The target is a VOC family protein from bacteria.

Target sequence: MSEPYKPDGFTRVTPFLTVAGAKNLLDFLTLVFDAEVIDRTEKPDGTLSYAALRIGDGNVELAEANERFGPMNSAVHIYVPDVDQTHKRAIENGGVQIHEPMEMDYGERGSAIRDPQGNHWYIATYRRA

Starting binder, a nanobody numbered sequentially along the chain shown: DVQLQESGGGSVQAGGSLTLSCTASGLTTSENLMGWYRQAPGKERELIATIYDDGRAGYKDSVQGRFIITRDNTGDNTKSTVTLQMNRLKPEDTAVYYCNTIDIDDTPETWGQGTRVTVSS

Predicted complex (target, then binder):
């Protein structure tokens, strides 16, 4: 049995972010989380109707909101090698600080930001206790 | 409107302990991330400890391992008691301490009077 049920490079669960300003969010994810664009579809007017991004071993999909599918705010927990560096990059690229990197009592150093499109990102570096 | 009342401050020698208490009322029925802030003379107010409504806590490096934030989980979601146990106090912990909600979208506009902590060497 060798027929794949999902595309290569995707995990079984992928967040799909519908936002007002999807191109700006794509840029934010690229600059802050080192996202790589793996698929991209634009309408003739330049509207980003779909994008798939790889971030490390995971994926995020995003699309420009429209009248039928309005923008939604999501919360994402993302592990990064250095939360202090990634947090700083987020703030430098239009993110709004919810709280700075702190030592969490459940064994990680974590921060929280809101991206320019209103999604919340809980950014953490895991620390084995 | 949110009402905030801090207490428990005082003077203590370095190495000592204090317990600060905060009563917050008028909270919305939504989730609340609460925190303790401090403001040393001539400095900006800084967040030093956070606590979610489920009790998960986070600490700034300067207080981690010395301070413990806890939260009363009673059933009244419009009122909350938040406590900061401060151990092994240092002179650099001297500040006025404030509690507040941590607004994801807005900086808090309402603050209590705070409670003064003085740590002498």
């Amino acid at each position: 049995m060798s027929e794949p049920y999902k595309p290569d490079g995707f995990t079984r669960v992928t967040p799909f972010l519908t936002v007002a300003g999807a191109k700006n969010l794509l840029d934010f994810l690229t600059l802050v989380f080192d996202a790589e664009v793996i698929d991209r579809t634009e309408k003739p007017d330049g509207t980003l109707s779909y994008a798939a991004l790889r971030i490390g071993d995971g994926n995020v999909e995003l699309a420009e909101a429209n009248e039928r599918f309005g923008p939604m705010n999501s919360a994402v927990h993302i592990y990064v090698p250095d939360v202090d560096q990634t947090h700083k990059r987020a703030i430098e690229n239009g993110g709004v600080q919810i709280h700075e990197p702190m030592e969490m009592d459940y064994g990680e150093r974590g921060s929280a930001i809101r991206d320019p499109q209103g999604n919340h990102w809980y950014i953490a570096t895991y620390r084995r206790a | 409107d949110v009402q905030l009342q801090e207490s428990g401050g005082g003077s203590v020698q370095a190495g000592g302990s204090l317990t600060l208490s905060c009563t917050a009322s008028g909270l919305t029925t939504s989730e609340n991330l609460m925190g303790w802030y401090r403001q040393a003379p001539g400095k900006e107010r800084e967040l030093i400890a956070t606590i979610y409504d489920d009790g998960r806590a986070g600490y700034k490096d300067s207080v981690q391992g010395r301070f413990i934030i806890t939260r009363d989980n009673t059933g009244d979601n419009t009122k909350s008691t938040v406590t900061l146990q401060m151990n092994r106090l240092k002179p650099e912990d001297t500040a006025v301490y404030y509690c507040n909600t941590i607004d994801i979208d807005d900086t808090p506009e309402t603050w209590g009077q705070g409670t003064r902590v003085t740590v002498s060497s």

Nothing here rests on binding measured in the laboratory: the structures are computed, and so is every effect described.

### Mutant 1: I102L/T107L/E109Q

Adding I102L/T107L/E109Q to the binder should make binding tighter than in the starting design, the first baseline. All three mutations lie in CDR3. I102 only grazes the target's I98, whereas L102 settles against the target's H99. Neither residue 107 nor residue 109 has a steady target contact before or after. Elsewhere, the binder's Y52 gains a hydrogen bond to H99 and packing on Y122, and I104 adds V96 to its nonpolar contacts. The leucine at 102 may help by offering a differently shaped nonpolar side chain, but the three mutations are not separated. The mutant becomes the baseline.

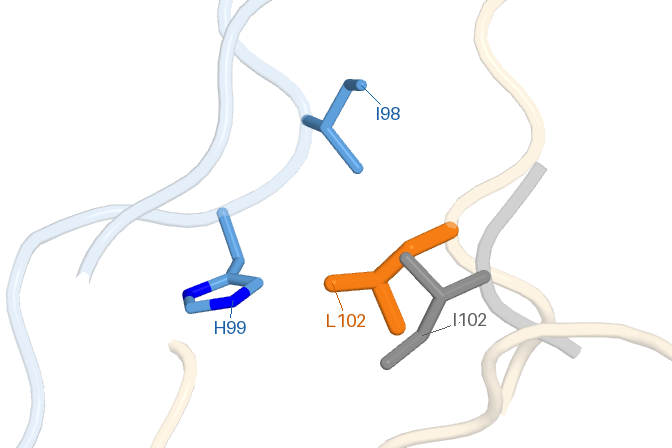
I102L in CDR3, with the old side chain in gray, the new one in orange and the target's I98 and H99 in blue. Here and below, any dashes link polar atoms that lie close in one sampled model; the text goes by what most predictions agree on, which may be fewer bonds.

### Mutant 2: G58E/Y59R/I104F

In this model, G58E/Y59R/I104F appears to leave the binder much worse at binding the target. In the baseline, G58 in CDR2 lies lightly against the target's M102, E103 and M104, and its neighbour Y59 pairs backbone to backbone with E103. I104 in CDR3 packs on V96, I98 and R114. With the three mutations together, the model no longer places the binder reliably, so no new contacts can be read. One plausible cause is the bulk added at 58, where glycine has no side chain. The baseline is unchanged.

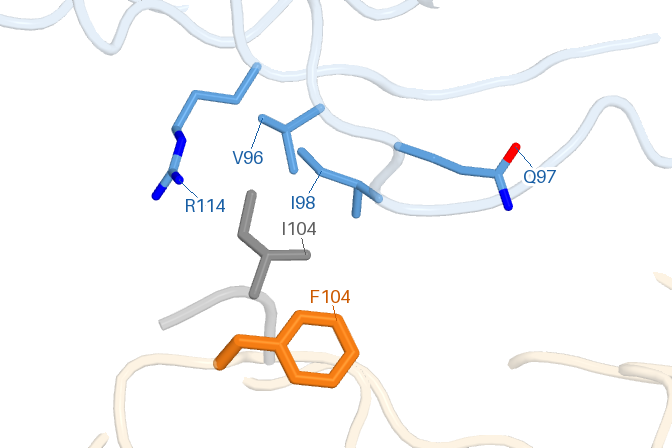
I104F laid onto the earlier design's pose, beside the target's V96, I98 and R114.

### Mutant 3: Y52H/R56Y/I104M

Taken alone, the Y52H/R56Y/I104M variant may well bind the target much less tightly than the baseline. Two of the mutations are in CDR2. Y52 hydrogen-bonds to the target's H99 and packs on H99 and Y122, while R56 packs on Y106. The third replaces I104, which rests on V96, I98 and R114 from CDR3. The predicted complex becomes too uncertain to show what replaces these contacts. Histidine keeps an aromatic ring at 52 but loses tyrosine's hydroxyl, which may contribute to the loss. The blame cannot be divided among the three, and the baseline stands.

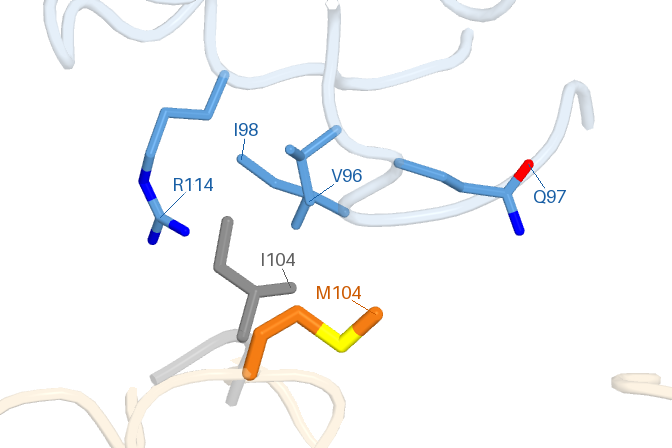
I104M in CDR3, shown with the target's V96, I98 and R114.

### Mutant 4: A57Q/G58F/I104V

Adding A57Q/G58F/I104V to the binder should make binding much weaker. A57 is a small CDR2 residue whose backbone hydrogen-bonds with the target's D105, and G58 beside it touches M102, E103 and M104 only lightly. I104 supplies nonpolar packing from CDR3. Once all three are changed, the binder has no dependable predicted position on the target. Larger side chains at 57 and 58 may crowd a stretch that approaches the target closely through its backbone, although I104V could also contribute. The mutant is not carried forward.

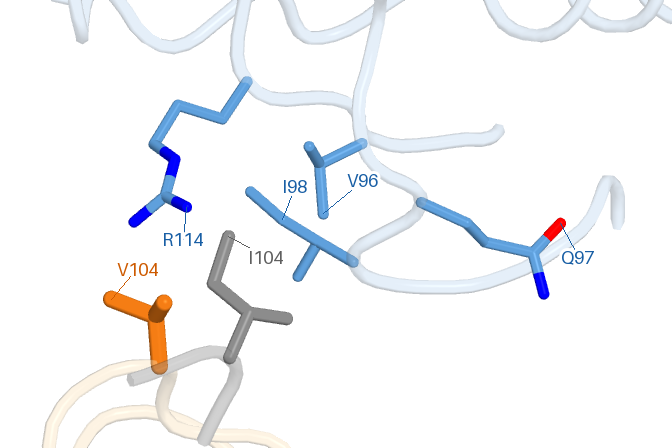
I104V laid onto the earlier design's pose, facing the target's V96, I98 and R114.

### Mutant 5: S30R/I104L/D106T

In this model, S30R/I104L/D106T appears to leave the binder no better or worse at binding the target. S30 in CDR1 and D106 in CDR3 have no steady target contact, and their replacements have none either. At 104, leucine keeps the packing of isoleucine on the target's V96, I98 and R114. That conservation fits the flat outcome: both side chains are nonpolar and equal in size. The baseline remains the first mutant.

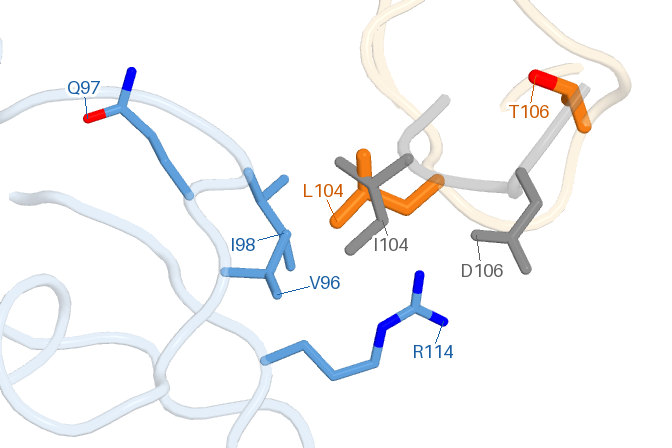
I104L and D106T in CDR3, with the target's V96, I98 and R114.

### Mutant 6: G58V/I104M

Taken alone, the G58V/I104M variant may well bind the target much less tightly than the baseline. G58 again starts with light contact to the target's M102, E103 and M104, and I104 with packing on V96, I98 and R114. Neither new side chain can be assigned contacts, because the predicted placement is unreliable. Valine is nonpolar, so added charge cannot be the reason here; its extra bulk at 58 may be. Methionine at 104 is an equally open suspect, and the baseline is kept.

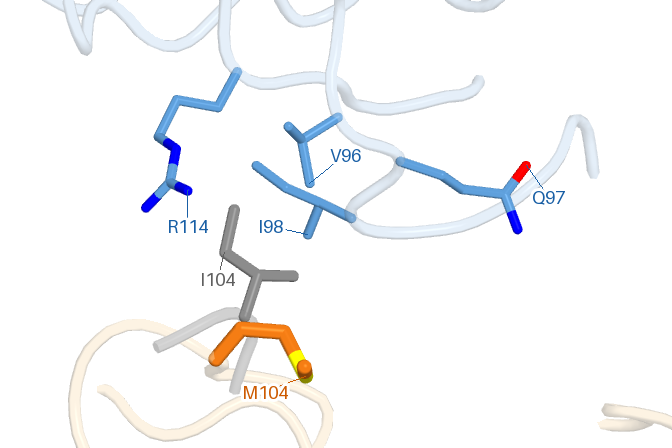
I104M laid onto the earlier design's pose, near the target's V96, I98 and R114.

### Mutant 7: Y59R/I104L/D106T

Adding Y59R/I104L/D106T to the binder should make binding tighter. R59 keeps the backbone pairing of Y59 with the target's E103. L104 now only brushes I98 and H120, and T106 lightly meets R114. Nearby in CDR3, the backbone of D105 gains a hydrogen bond to R114, and L107 packs on V96 and R114. In exchange, T50 loses its packing on M102 and L102 its packing on H99. The new nonpolar contact between L107 and V96 may help outweigh those losses. The mutant becomes the baseline, without showing which mutation matters most.

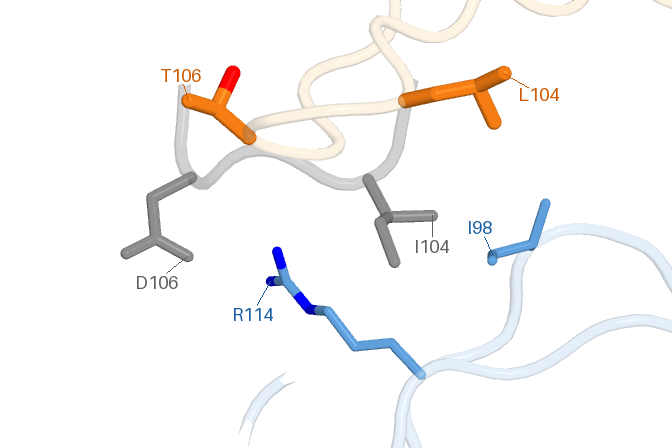
I104L and D106T, with the old binder laid onto the new pose beside the target's I98 and R114.

### Mutant 8: D53Y/R59Y

In this model, D53Y/R59Y appears to leave the binder worse at binding the target. Both mutations are in CDR2. Residue 53 has no steady target contact in either form, and Y59 retains the backbone pairing with the target's E103. T50 regains M102, L102 regains H99 and L104 packs on I98. Meanwhile L33 loses its packing on I98 and H99, and the framework residue L47 loses E100. The contacts move in both directions and do not settle why the prediction worsens. R59 stays in the baseline.

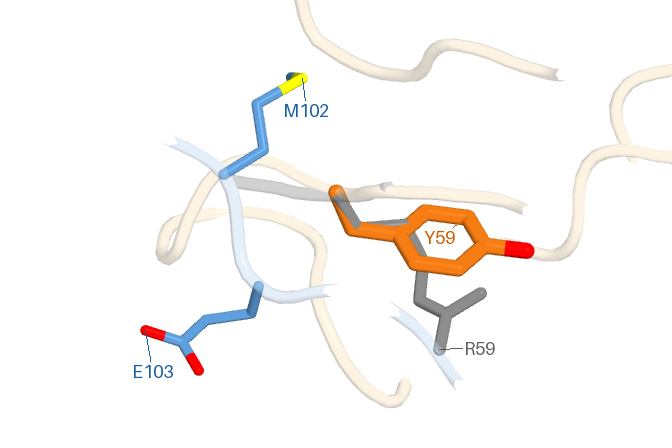
R59Y in CDR2, shown with the target's M102 and E103.

### Mutant 9: G55N/G58L/D105Y

Taken alone, the G55N/G58L/D105Y variant may well bind the target much less tightly than the baseline. G55 in CDR2 lightly touches the target's D105, and G58 does the same to M102, E103 and M104. In CDR3, the binder's own D105 hydrogen-bonds to R114 through its backbone. The mutant loses a trustworthy placement, leaving the new contacts unknown. Two glycines gain side chains at once, so crowding in CDR2 is a reasonable inference, but D105Y may also matter. The baseline does not change.

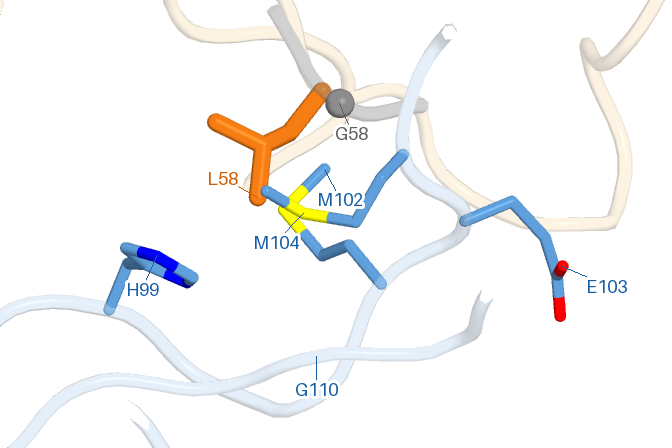
G58L in CDR2, near the target's H99, M102, E103 and M104.

### Mutant 10: T50K/G55D/A57Y

Adding T50K/G55D/A57Y to the binder should make binding much weaker. All three mutations fall in CDR2. T50 lies lightly against the target's H99 and M102, G55 touches D105, and A57 bonds with D105 through its backbone. The model cannot settle the altered loop on the target. The aspartate at 55 would bring negative charge towards the target's own D105, a likely source of repulsion, while the large tyrosine at 57 may add crowding. The effects remain combined, and the mutant is dropped.

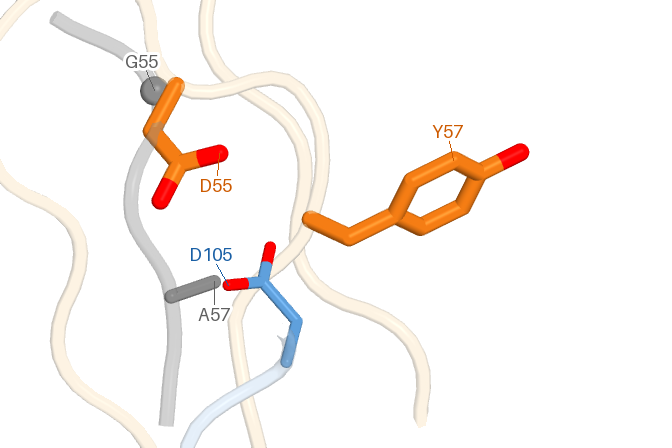
G55D and A57Y laid onto the earlier design's pose, with the target's D105.

### Mutant 11: Y52E/L104I

In this model, Y52E/L104I appears to leave the binder much worse at binding the target. Y52 in CDR2 holds the target's H99 by a hydrogen bond and packs on H99 and Y122. L104 in CDR3 makes only light contact with I98 and H120. No reliable arrangement emerges for the mutant. Glutamate lacks the aromatic ring that tyrosine places against H99 and Y122, which may explain part of the loss. Isoleucine at 104 belonged to earlier baselines, but its effect in this background is not isolated. The baseline is retained.

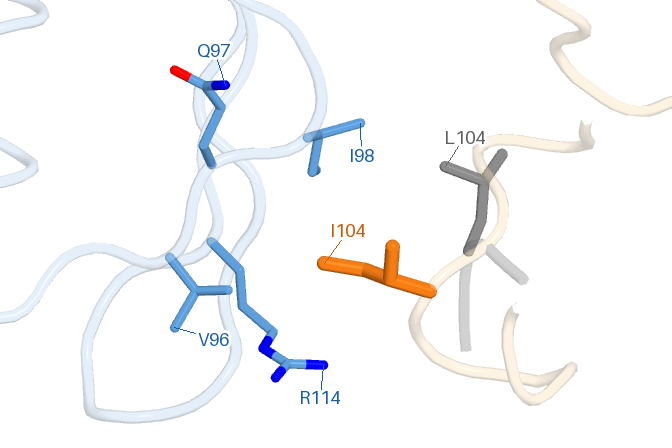
L104I in CDR3, alongside the target's V96, I98 and R114.

### Mutant 12: Y52V/L104N

Taken alone, the Y52V/L104N variant may well bind the target much less tightly than the baseline. The starting contacts are the same as in the previous mutant: Y52 on the target's H99 and Y122, and L104 lightly on I98 and H120. Once more the binder's predicted position is not dependable. Valine is nonpolar but has neither tyrosine's ring nor its hydroxyl, so it cannot replace both parts of that interaction. The polar asparagine at 104 may also suit I98 poorly. Neither mutation enters the baseline.

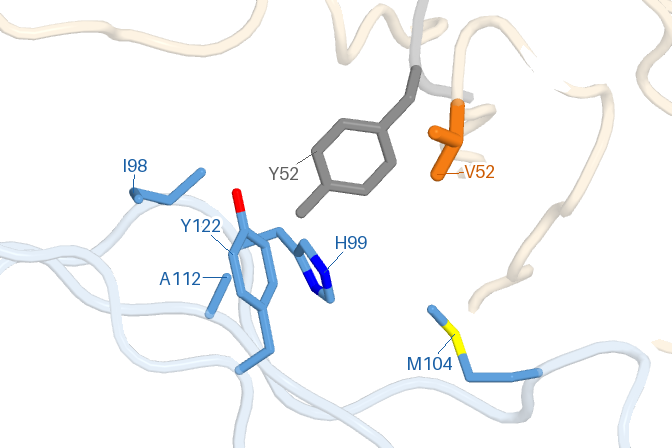
Y52V in CDR2, with the target's I98, H99, M104 and Y122.

### Mutant 13: R59Y/P108E

Adding R59Y/P108E to the binder should make binding tighter. Y59 keeps the backbone pairing with the target's E103, just as R59 does. Residue 108, in CDR3, has no steady target contact as either proline or glutamate. T50 regains packing on M102, while L33 gives up I98 but still packs on H99. These small exchanges do not clearly explain the gain. R59Y also occurs in the weaker D53Y/R59Y mutant, so its partner matters to the outcome, yet P108E is never tested alone. The mutant becomes the baseline, restoring tyrosine at 59.

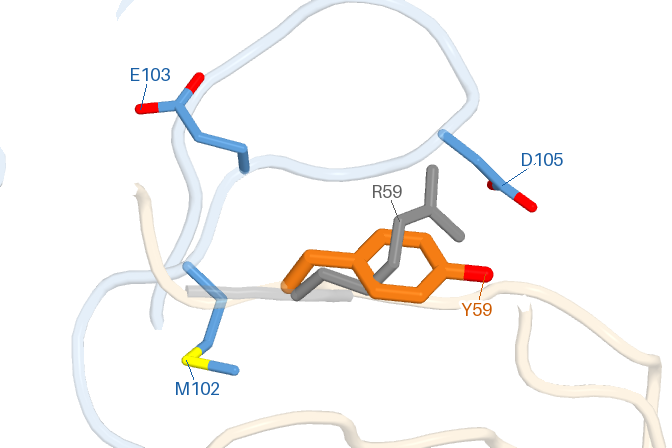
R59Y in CDR2, facing the target's M102, E103 and D105.

### Mutant 14: L33F/A57Y/L107Y

In this model, L33F/A57Y/L107Y appears to leave the binder much worse at binding the target. L33 in CDR1 packs on the target's H99, A57 in CDR2 bonds with D105 through its backbone, and L107 in CDR3 packs on V96 and R114. All three receive a larger aromatic side chain, and the model loses confidence in where the binder sits. Excess bulk is the simplest inference, though it cannot be assigned to one position. The baseline stays in place.

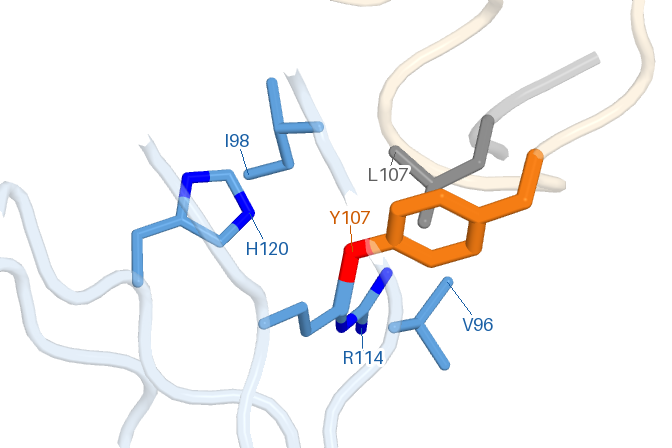
L107Y in CDR3, near the target's V96, I98, R114 and H120.

### Mutant 15: G55N/G58D/L102I

Taken alone, the G55N/G58D/L102I variant may well bind the target much less tightly than the baseline. The two CDR2 glycines lightly touch the target, G55 at D105 and G58 at M102, E103 and M104. L102 in CDR3 merely grazes I98. The mutant's placement is too uncertain for a comparison of contacts. Aspartate at 58 adds both size and a negative charge close to the target's E103, either of which may be unfavourable. L102I is not isolated, and none of the mutations is kept.

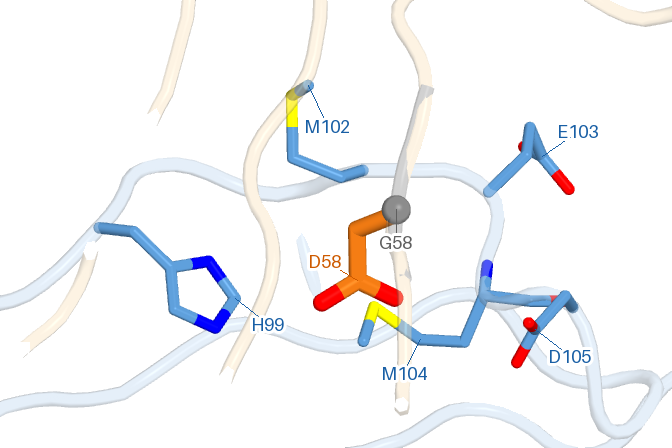
G58D laid onto the earlier design's pose, with the target's M102, E103 and M104.

### Mutant 16: L33D/L104G

Adding L33D/L104G to the binder should make binding much weaker. Here the contacts can still be followed. L33 packs on the target's H99, but D33 only skims I98. At 104, light contact with I98 and H120 gives way to light contact with R114 and H120. Y52 gains packing on M104, which does not rescue the prediction. A charged side chain at 33 and the absence of one at 104 both reduce nonpolar character near I98, a plausible reason for the loss. The baseline is unaltered.

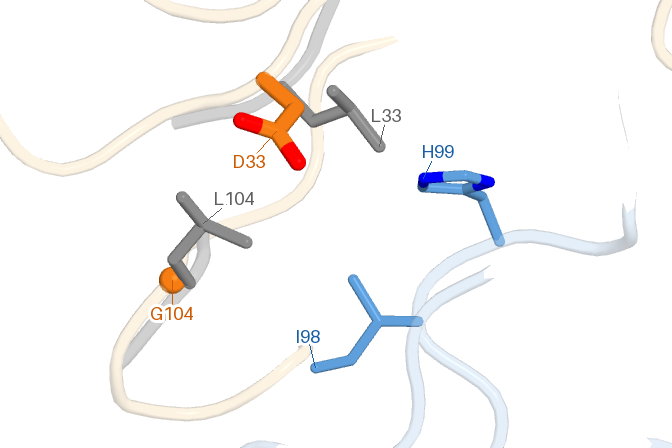
L33D and L104G, shown with the target's I98 and H99.

### Mutant 17: L33G/R56W

In this model, L33G/R56W appears to leave the binder much worse at binding the target. L33 packs on the target's H99 from CDR1, and R56 packs on Y106 from CDR2. The mutant has no settled predicted pose. Glycine removes the nonpolar side chain at 33, while tryptophan removes the positive charge at 56, near the acidic D105. Both changes are plausible contributors, but they are made together. The baseline is again retained.

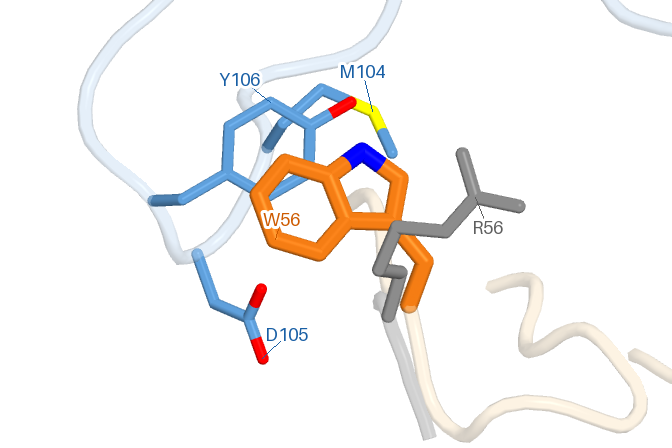
R56W laid onto the earlier design's pose, beside the target's M104, D105 and Y106.

### Mutant 18: R56Y/L104A/L107I

Taken alone, the R56Y/L104A/L107I variant may well bind the target less tightly than the baseline. Y56 packs on the target's M104, D105 and Y106 and hydrogen-bonds to the target's E108, more contact than R56 makes with Y106 alone. A104 exchanges light side-chain contact with I98 and H120 for a backbone hydrogen bond to H120. I107 preserves the packing on V96 and R114. The loss may reflect the missing positive charge at 56 or the smaller side chain at 104, but the added contacts leave it only partly explained. The mutant is not carried forward.

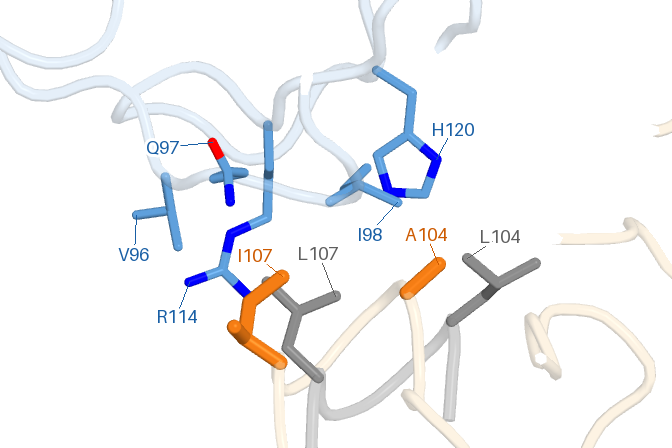
L104A and L107I in CDR3, with the target's V96, I98, R114 and H120.

### Final design

The best design overall is the R59Y/P108E mutant, predicted to bind far more tightly than the starting binder. It differs from the start by I102L, I104L, D106T, T107L, P108E and E109Q, all in CDR3.

Final binder: DVQLQESGGGSVQAGGSLTLSCTASGLTTSENLMGWYRQAPGKERELIATIYDDGRAGYKDSVQGRFIITRDNTGDNTKSTVTLQMNRLKPEDTAVYYCNTLDLDTLEQTWGQGTRVTVSS

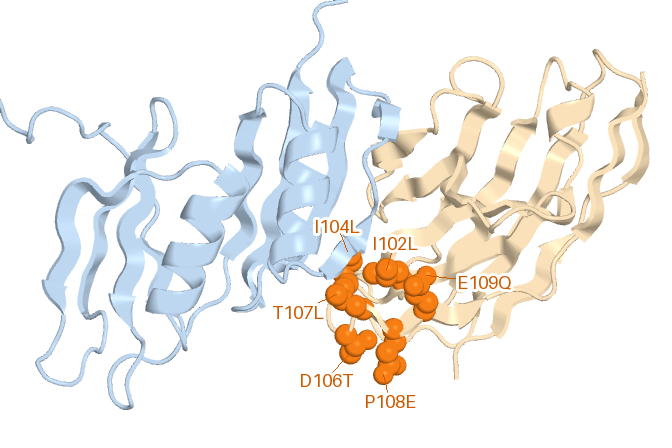
The whole final complex, with the target in pale blue, the binder in pale orange and the side chains that differ from the start as orange spheres.

### What this target wants from a binder

The predictions favor a CDR2 that stays compact where it meets the target. A57 and Y59 hold D105 and E103 through their backbones, and G55 and G58 lie close by. Every mutant with a larger residue at 55, 57 or 58 is predicted to be much weaker, though always with other mutations present. Small residues are therefore the safer choice there. Position 59 accepts tyrosine or arginine in improved designs, with the same backbone pairing.

Y52 offers a ring and a hydroxyl to H99 and Y122; histidine, glutamate and valine all appear in much weaker mutants. At 33, a medium-sized nonpolar residue suits H99, and phenylalanine, aspartate and glycine all accompany large losses. R56 is best kept, since tyrosine and tryptophan appear only in weaker mutants, even where tyrosine makes more contacts. In the framework, K60 forms a salt bridge with the target's E100, and D61 forms one with R109 despite lying near the like-charged E103.

In CDR3, the predictions favor leucine at 107, against V96 and R114. Leucine or isoleucine can serve at 104, depending on the background, while the other residues tried there occur only in weaker mutants. The benefits of L102, T106, E108 and Q109 remain tied to the mutations that accompany them. The main things to avoid are bulk along the CDR2 backbone contacts, extra negative charge near E103 and D105, and loss of nonpolar character around I98 and H99.